# Mutating a minibinder against an HTH gntR-type domain-containing protein

The target was an HTH gntR-type domain-containing protein from Micromonosporaceae.

Target sequence: MLDHQSGVPAWRQVADHLRGRIAAGDWPAGALISPTLRLMDEYGVGAATVRRAVRALQADGLVDYQHGIGIRVREPGTLRQVPVPRGCRTRARMPTAEERAEFGLADGVPVLVVMAGDLVKGVYPSDQVELVSR

Starting binder sequence: MSEEEREEQLDAFGDELAEVLVKRGYDKESAFDESFEVAMDLFDELGIDEATEESIRDVYELIKEEGYEFDFVNIDELLDILFEALRLMNA

Computed backbone of the complex, before any changes:
Amino acid sequence: MLDHQSGVPAWRQVADHLRGRIAAGDWPAGALISPTLRLMDEYGVGAATVRRAVRALQADGLVDYQHGIGIRVREPGTLRQVPVPRGCRTRARMPTAEERAEFGLADGVPVLVVMAGDLVKGVYPSDQVELVSR
Amino acid sequence: MSEEEREEQLDAFGDELAEVLVKRGYDKESAFDESFEVAMDLFDELGIDEATEESIRDVYELIKEEGYEFDFVNIDELLDILFEALRLMNA
């Protein structure tokens, strides 16, 4: 049950609860978690709150969103899938010291940079993610 | 505009967008997932506070200029879908 007086956003509470359910084995590796509509009913929250919680789990590398299929618990030892929007370019470069520390990169491991024109859309550790074309 | 009011706009727009996608042949669960991914991007990432003709057209132009795309729809159809959702929201 959510604590609306804690100062913790509802989406974070949902994310924490879902994280615990995954850890407890409610959804094993490779399984689809409950769809957004069912999670809304279960937690008594709106769709945006559920989707924000799921995005947090994706950022943690616990689940992947598969368009048309659902949200799947990641298999151990697989790379996190990051979709690349159409029209974007990808480049490799060596990380800054800050990026190396942030991502835990070993020497010689580059980052992948996704760009739309001159806009950097994202920077990703090359040994931890898989860029997927759209 | 308050954060609560913004959330209400996001939720309402996402709901109507899901209905538009269902009408266009998407199954209900997929329509819901895709519509709320769009609504969150518009409100949270692209920064609209309220769904209006002006804000939707402004963000559409940003999407076009930046080459930002959604998986379920091409850019040519996107504006029509967003305006249809806006019309339903205001009906």

All structures and binding effects described here were predicted by computer, not measured in a laboratory.

## p.Glu29Trp/p.Phe32Trp

Two residues in the binder's second helix became tryptophan: Glu29, which rested against target Pro35, and Phe32, which lay on target Leu37, Met40 and Ala47. The candidate came out far behind the starting design, which remained the template, in the prediction. No reliable binding pose emerged. The bulky rings may have crowded this patch, although their effects could not be separated.

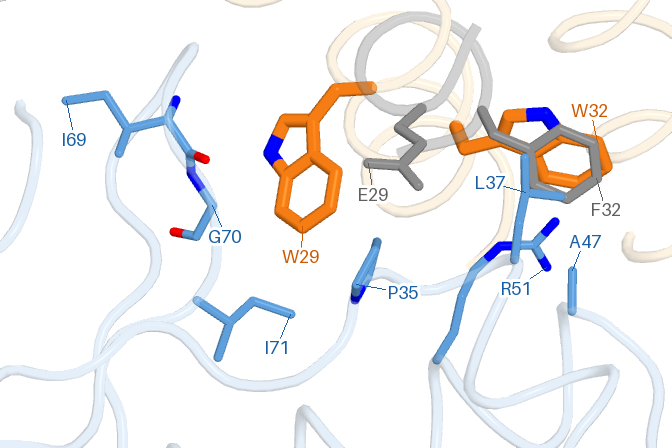
The p.Glu29Trp/p.Phe32Trp site near target Pro35, Leu37 and Ala47, with old side chains gray, new ones orange and target residues blue. Each close-up shows one of several predicted models, with close polar atoms joined by dashes; the text follows the consensus of the predictions, so the two can differ.

## p.Met40Gly

Binder Met40, farther along that helix, leaned on target Arg51, Arg52 and Arg55. With glycine there, the candidate was expected to be a weaker binder than the template. Its placement was uncertain, perhaps because it had lost packing against the arginines' hydrocarbon stems with nothing to compensate.

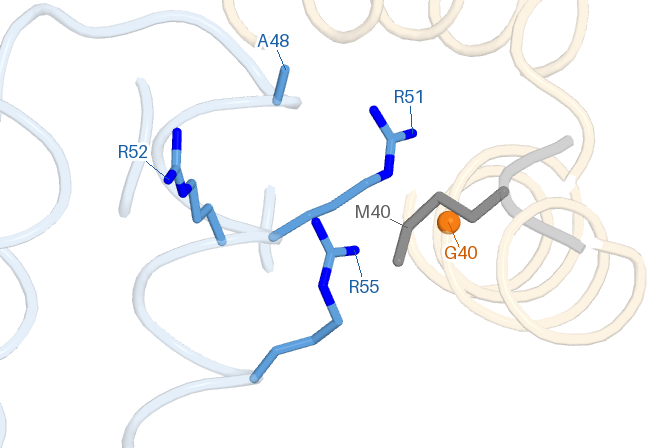
Mutation p.Met40Gly beside target Arg51, Arg52 and Arg55.

## p.Leu10His/p.Phe32Glu/p.Asp71Asn

In the template, first-helix Leu10 grazed target Ala48 and Arg52, Phe32 covered the patch around target Leu37, and loop residue Asp71 touched target His67. The prediction put this candidate far behind, with no dependable pose. A charge on a nonpolar patch made Glu32 a plausible cause, though the other mutations could have contributed.

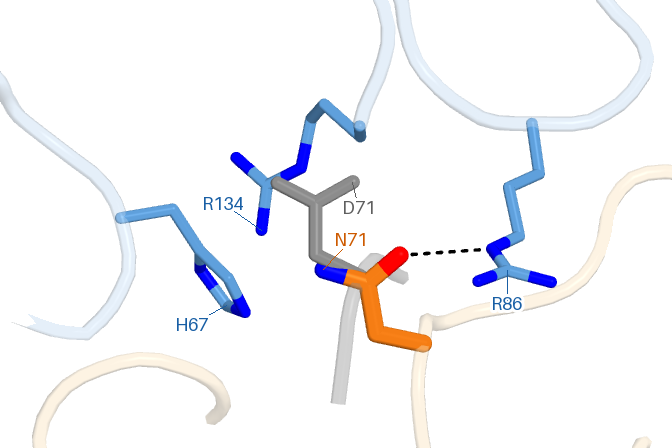
Mutation p.Asp71Asn with target His67, Arg86 and Arg134.

## p.Lys28Val/p.Met40Gly

Removing the binder's Met40 side chain from the target's arginines was now paired with replacing second-helix Lys28, which touched target Leu37. This candidate came out ahead in the prediction and became the template.

Val28 kept the contact with target Leu37, while Gly40 only brushed target Arg51. The binder shifted: its Glu3 formed a salt bridge with target Arg52, and its Leu10 and Asp11 settled against target Ala48 and Gly46, respectively. Binder Arg6 no longer sat near the like charge of target Arg52, although binder Asp33 lost its contacts with target Arg51 and Tyr65. Since p.Met40Gly alone had done worse, valine made the difference in this background, possibly by giving leucine a compact, nonpolar partner.

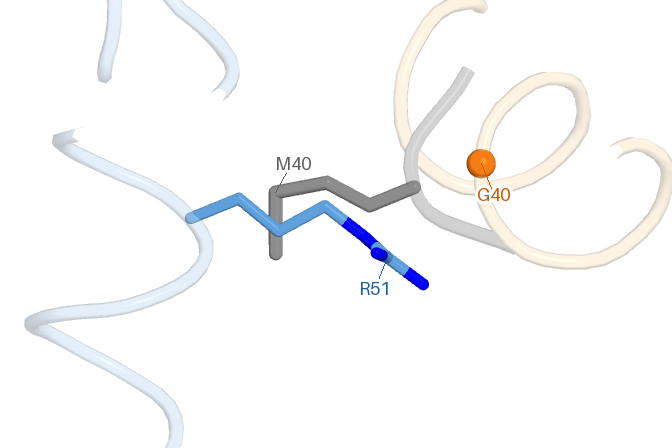
Mutation p.Met40Gly near target Arg51, with the old binder laid onto the new pose.

## p.Glu3Tyr/p.Phe32His

Binder Glu3 paired with target Arg52, and binder Phe32 now nestled among target Thr36, Leu37, Met40 and Ala47. A much weaker binder was expected from replacing them, and no convincing complex was found. Either the lost charge or the more polar ring could have been responsible.

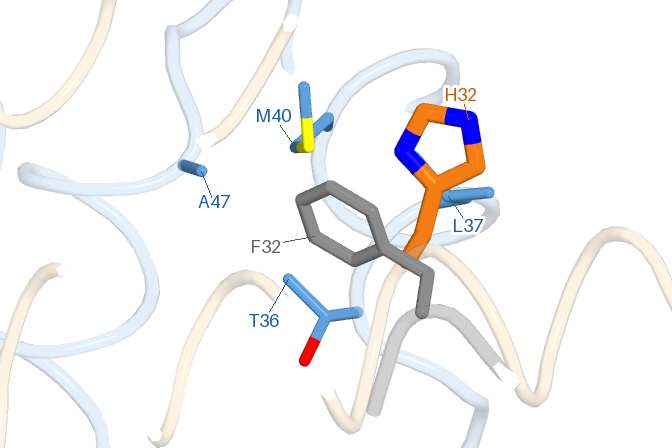
Mutation p.Phe32His, laid onto the template's pose, with target Thr36, Leu37, Met40 and Ala47.

## p.Asp11Asn/p.Glu37Trp/p.Leu42Tyr

Binder Asp11 touched target Gly46 and hydrogen-bonded to the backbone of target Ala47 and Ala48. In the binder's second helix, Glu37 formed a salt bridge with target Arg55, hydrogen-bonded to target Tyr65 and touched target His67, while Leu42 had no lasting contact. The candidate was expected to be a stronger binder, and all three mutations entered the template.

Asn11 kept the backbone bonds and added bonds to target Thr49, which binder Glu7 also engaged. Trp37 hydrogen-bonded to target Thr36 and spread over target Arg51, Val54, Tyr65 and Ile71. Tyr42 reached target Arg134, while binder Leu10 left target Ala48. An amide can both donate and accept hydrogen bonds, and tryptophan offers a broad face plus a donor, so each plausibly suited its site. This candidate alone could not divide the credit.

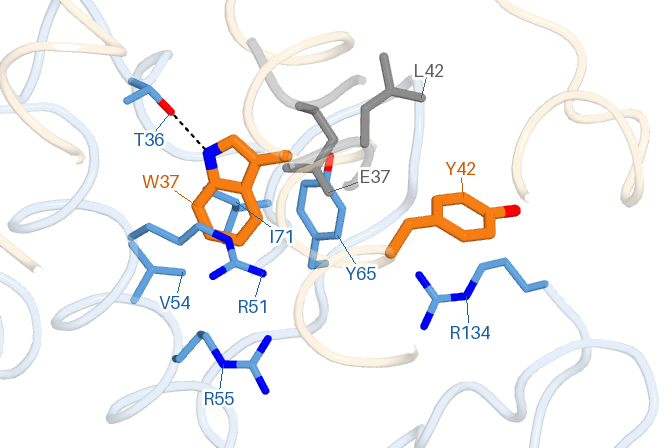
Mutations p.Glu37Trp/p.Leu42Tyr with target Thr36, Arg51, Val54, Tyr65, Ile71 and Arg134.

## p.Glu29Trp/p.Trp37Gln

The template's Glu29 formed a salt bridge with target Arg38, and its Trp37 filled the site between target Thr36 and Tyr65. The candidate fell far behind in the prediction. Trp29 touched target Pro35, Leu37 and Arg38 but could not pair charges, and Gln37 retained only target Tyr65. The new packing apparently could not offset those losses.

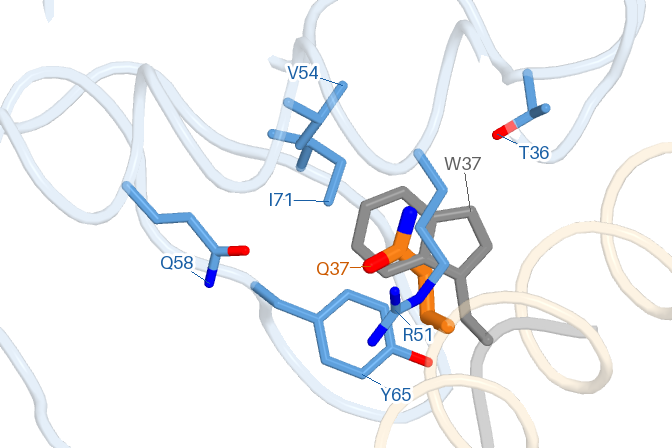
Mutation p.Trp37Gln among target Thr36, Arg51, Val54, Tyr65 and Ile71.

## p.Glu34Val/p.Asp71Gly

Binder Glu34, in the second helix, and Asp71, in the loop, each only skimmed target Gly68. Much weaker binding was expected for this candidate, which had no trustworthy pose. Such faint contacts did not explain the loss.

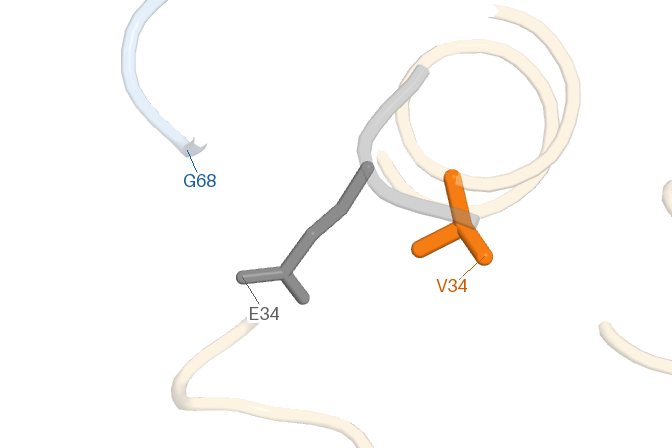
Mutation p.Glu34Val, laid onto the template's pose, near target Gly68.

## p.Glu7Asp/p.Glu45Asp

Two binder acids were shortened. Glu7 hydrogen-bonded to target Thr49 and paired with target Arg52, while second-helix Glu45 grazed target Pro85. In the prediction, the candidate came out behind. Asp7 kept the salt bridge but lost target Thr49, and Asp45 gained salt bridges with target Lys121 and Arg134. Glutamate's reach at position 7 may have mattered more than the added charge pairs.

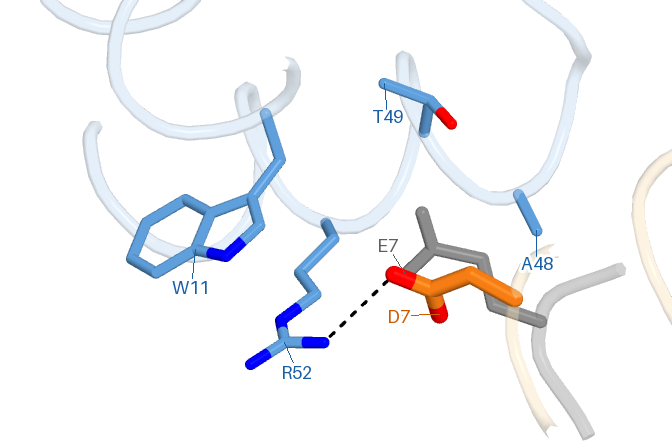
Mutation p.Glu7Asp beside target Ala48, Thr49 and Arg52.

## p.Val38Thr/p.Glu66Lys

The binder's Val38 rested on target His67, and the backbone of its third-helix Glu66 hydrogen-bonded to target Arg86. This candidate was expected to be a far weaker binder and could not be placed reliably. Lysine may have been repelled by the arginine, or threonine may have been too polar a replacement for valine.

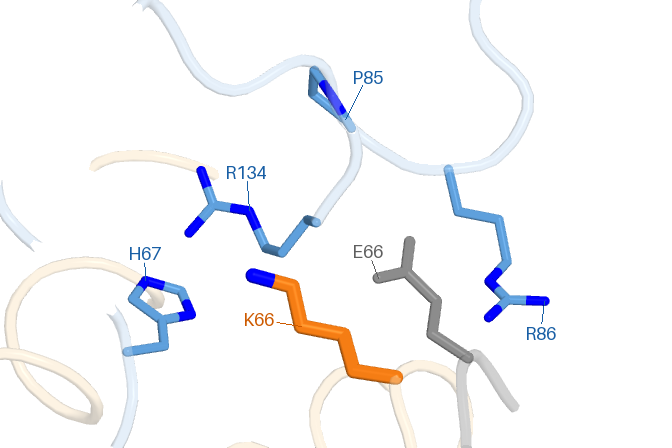
Mutation p.Glu66Lys, laid onto the template's pose, near target Pro85, Arg86 and Arg134.

## p.Trp37Glu

Binder Trp37, bonded to target Thr36 and lying across target Arg51, Val54, Tyr65 and Ile71, reverted to glutamate. The prediction left the candidate far behind, without a credible pose. This lone mutation showed that the template depended on tryptophan, probably because a small acid could not cover the same largely nonpolar surface.

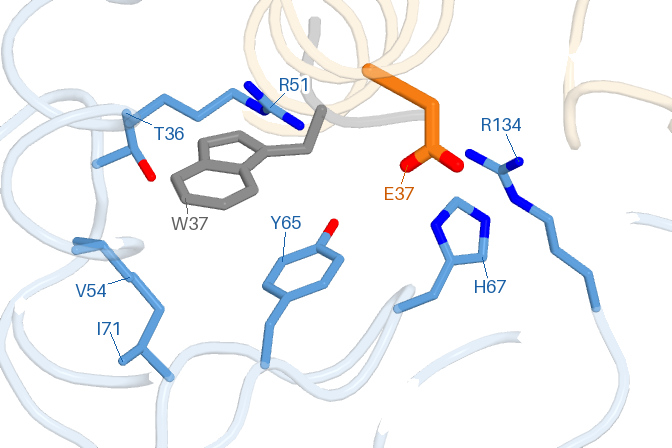
Mutation p.Trp37Glu with target Thr36, Arg51, Val54, Tyr65 and Ile71.

## p.Val28Leu/p.Glu29Arg/p.Phe72Ile

The template's Val28 touched target Leu37, its Glu29 paired with target Arg38, and its loop residue Phe72 lay against target Gly68. A weaker binder was expected. Leu28 preserved its contact, but Arg29 lost the salt bridge and Ile72 fell out of touch. Binder Asp33 also stopped packing against target Pro35 and Thr36. Reversing the charge beside an arginine likely contributed.

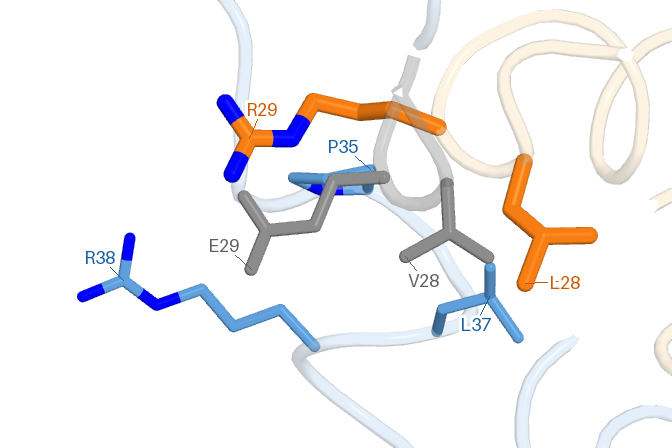
Mutations p.Val28Leu/p.Glu29Arg near target Pro35, Leu37 and Arg38.

## p.Glu29Asp/p.Tyr42Ile/p.Phe72Tyr

These mutations replaced binder Glu29, Tyr42 and Phe72, the respective partners of target Arg38, Arg134 and Gly68. The candidate came out far behind in the prediction. Asp29 only brushed target Pro35 and Leu37, and neither Ile42 nor Tyr72 held a contact. The pose shifted, giving binder Glu34 a hydrogen bond to target His67 but separating binder Asn11 from target Thr49. The loss may have reflected this wider rearrangement.

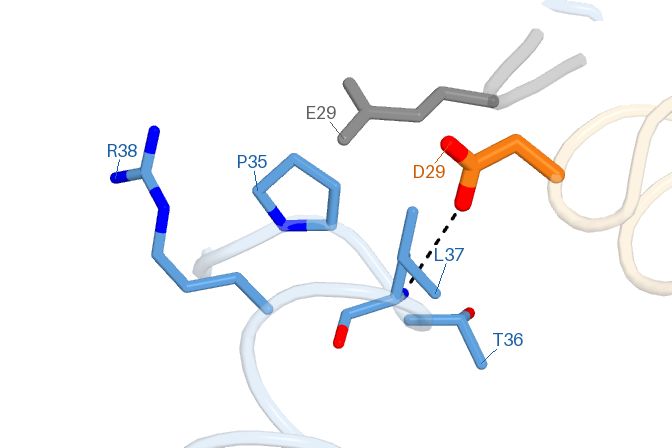
Mutation p.Glu29Asp with target Pro35, Thr36, Leu37 and Arg38.

## p.Val38Ile/p.Asp41Asn

Binder Val38 touched target His67, while binder Asp41 hydrogen-bonded to that histidine and formed salt bridges with target Arg51 and Arg55. The candidate was expected to bind much more weakly, and its pose was unresolved. Neutralizing an acid shared by the arginines seemed the likelier cause, though isoleucine's extra bulk could not be excluded.

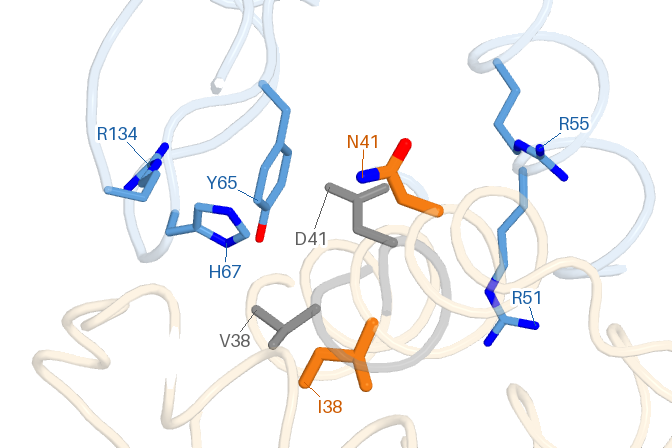
Mutations p.Val38Ile/p.Asp41Asn beside target Arg51, Arg55 and His67.

## p.Asp71Lys

The binder's loop residue Asp71 made only glancing contact with target Gly68. With lysine there, the candidate came out ahead in the prediction and became the template. Lys71 lay against that glycine without forming a salt bridge, suggesting that its long hydrocarbon stem helped by reaching the target's loop.

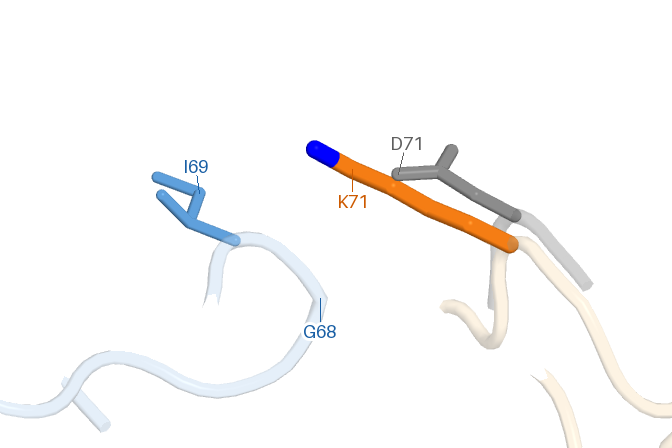
Mutation p.Asp71Lys near target Gly68 and Ile69.

## p.Phe32Trp/p.Trp37Phe/p.Lys71Ala

In the template, Phe32 covered the patch around target Leu37, Trp37 spanned target Thr36 to Tyr65, and Lys71 touched target Gly68. A far weaker binder was expected, and no clear pose appeared. Ring size may have mattered at both aromatic sites, and phenylalanine lacked tryptophan's hydrogen-bond donor, but shortening Lys71 clouded the comparison.

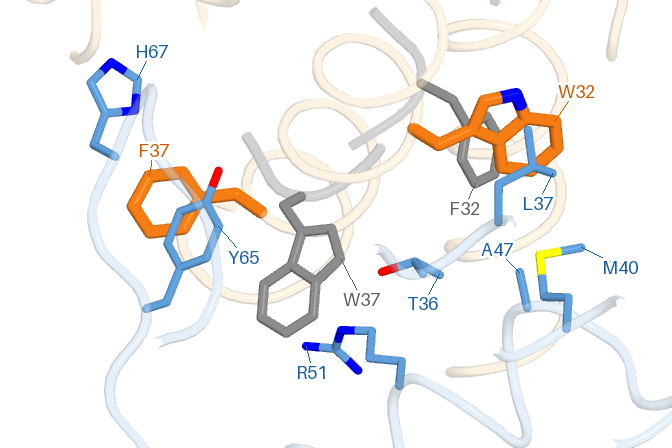
Mutations p.Phe32Trp/p.Trp37Phe with target Thr36, Leu37, Met40, Arg51 and Tyr65.

## p.Arg6Leu/p.Glu29Asp

Binder Arg6 had no persistent target contact, whereas binder Glu29 paired with target Arg38. The candidate came out about level in the prediction, so the template stayed. Leu6 remained unengaged, and Asp29 kept the salt bridge while touching target Pro35. Binder Glu45 and Lys71 lost packing on target Pro85 and Gly68. Aspartate thus seemed tolerable here, pointing to its companion mutations, or their combination, for the earlier loss.

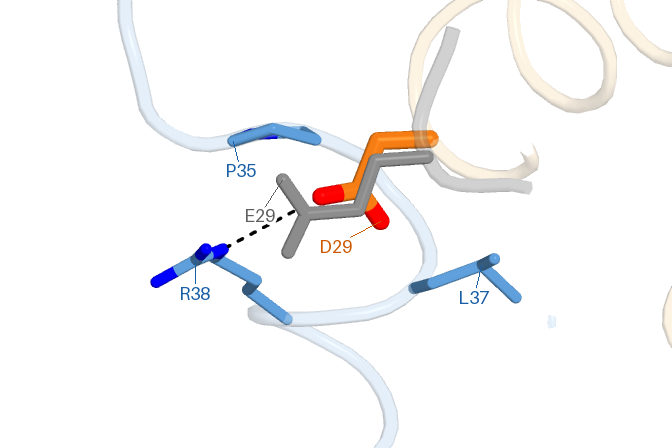
Mutation p.Glu29Asp beside target Pro35, Leu37 and Arg38.

## p.Val38Ser/p.Asp44Gly/p.Tyr68Phe

The binder's Val38 and loop residue Tyr68 both touched target His67, and the tyrosine also hydrogen-bonded to the backbone of target Gly68. Binder Asp44 paired with target Arg51. The prediction placed the candidate far behind. None of the replacements held a contact, and binder Asp41 lost its bond to target His67 while binder Phe72 left target Gly68. Together, the mutations probably loosened the hold on this target loop.

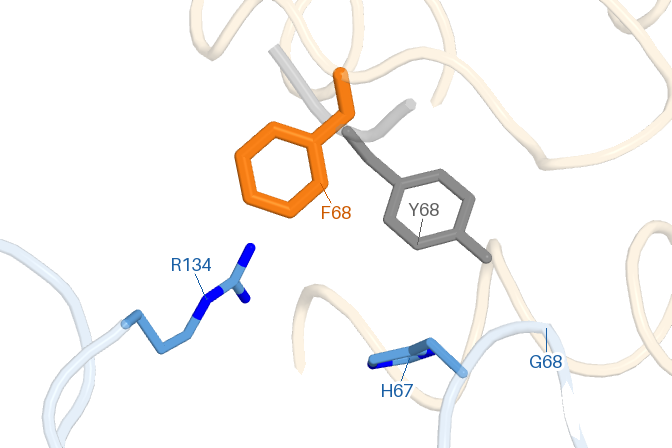
Mutation p.Tyr68Phe near target His67, Gly68 and Arg134.

## p.Phe32His

Binder Phe32, seated among target Thr36, Leu37, Met40 and Ala47, was now changed alone. The candidate was expected to be a much weaker binder and had no reliable pose. Histidine was probably too small and polar for this patch, and could by itself have accounted for the result of p.Glu3Tyr/p.Phe32His.

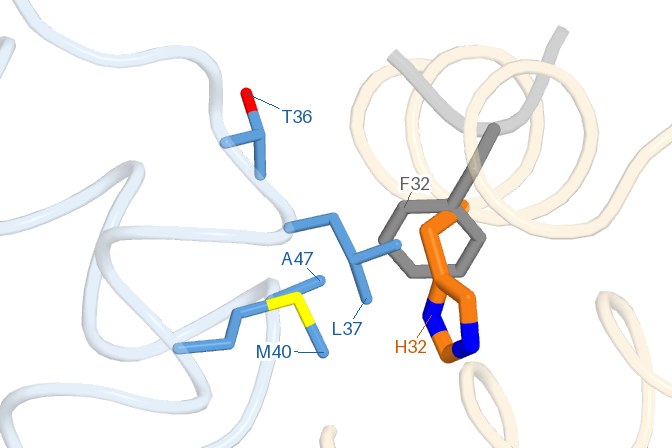
Mutation p.Phe32His with target Thr36, Leu37, Met40 and Ala47.

## The resulting design

The best design carried p.Asp11Asn/p.Lys28Val/p.Glu37Trp/p.Met40Gly/p.Leu42Tyr/p.Asp71Lys. It came out far ahead of the starting binder in the prediction, with a confidently modelled interface.

Final binder sequence: MSEEEREEQLNAFGDELAEVLVKRGYDVESAFDESFWVAGDYFDELGIDEATEESIRDVYELIKEEGYEFKFVNIDELLDILFEALRLMNA

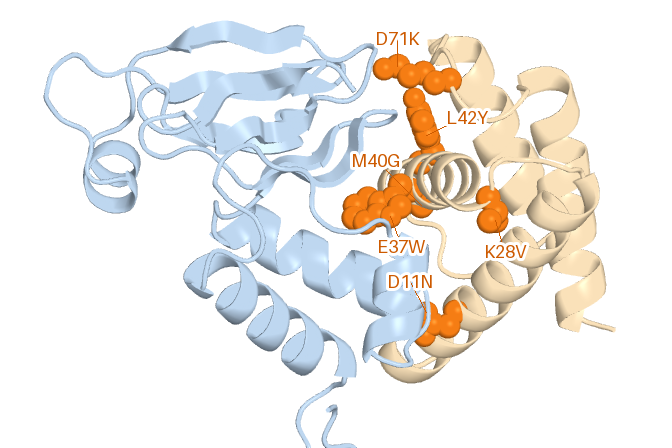
The whole final complex, with the target pale blue, the binder pale orange and side chains that differ from the start as orange spheres.

## What the predictions favored

The clearest preferences were two aromatic anchors on the binder's second helix: Phe32 on the patch formed by target Thr36, Leu37, Met40 and Ala47, and Trp37 across target Arg51, Val54, Tyr65 and Ile71, with a hydrogen bond to target Thr36. Every candidate that replaced either anchor fell far behind, even with another aromatic ring. Binder Val28 added nonpolar contact with target Leu37, and Gly40 was favored only in its company.

Around these anchors, the predictions favored acids facing the target's arginines: binder Glu3 and Glu7 at target Arg52, either acid at binder position 29 for target Arg38, and binder Asp41 and Asp44 at target Arg51, with Asp41 also reaching target Arg55. Binder Asn11 and Asp33 supplied hydrogen bonds to target Ala47 through Thr49 and to target Thr36, respectively. Binder Val38, Tyr68, Lys71 and Phe72 enclosed the target's His67–Gly68 loop, where lysine did better than aspartate at binder position 71.

Besides keeping both anchors, the predictions argued against removing or reversing the acids, placing lysine near target Arg86, and losing the hydrogen bonds to target Thr49 or the Gly68 backbone. Those cautions came from combined mutations, so they were less certain than the preferences for binder Phe32, Trp37 and Lys71.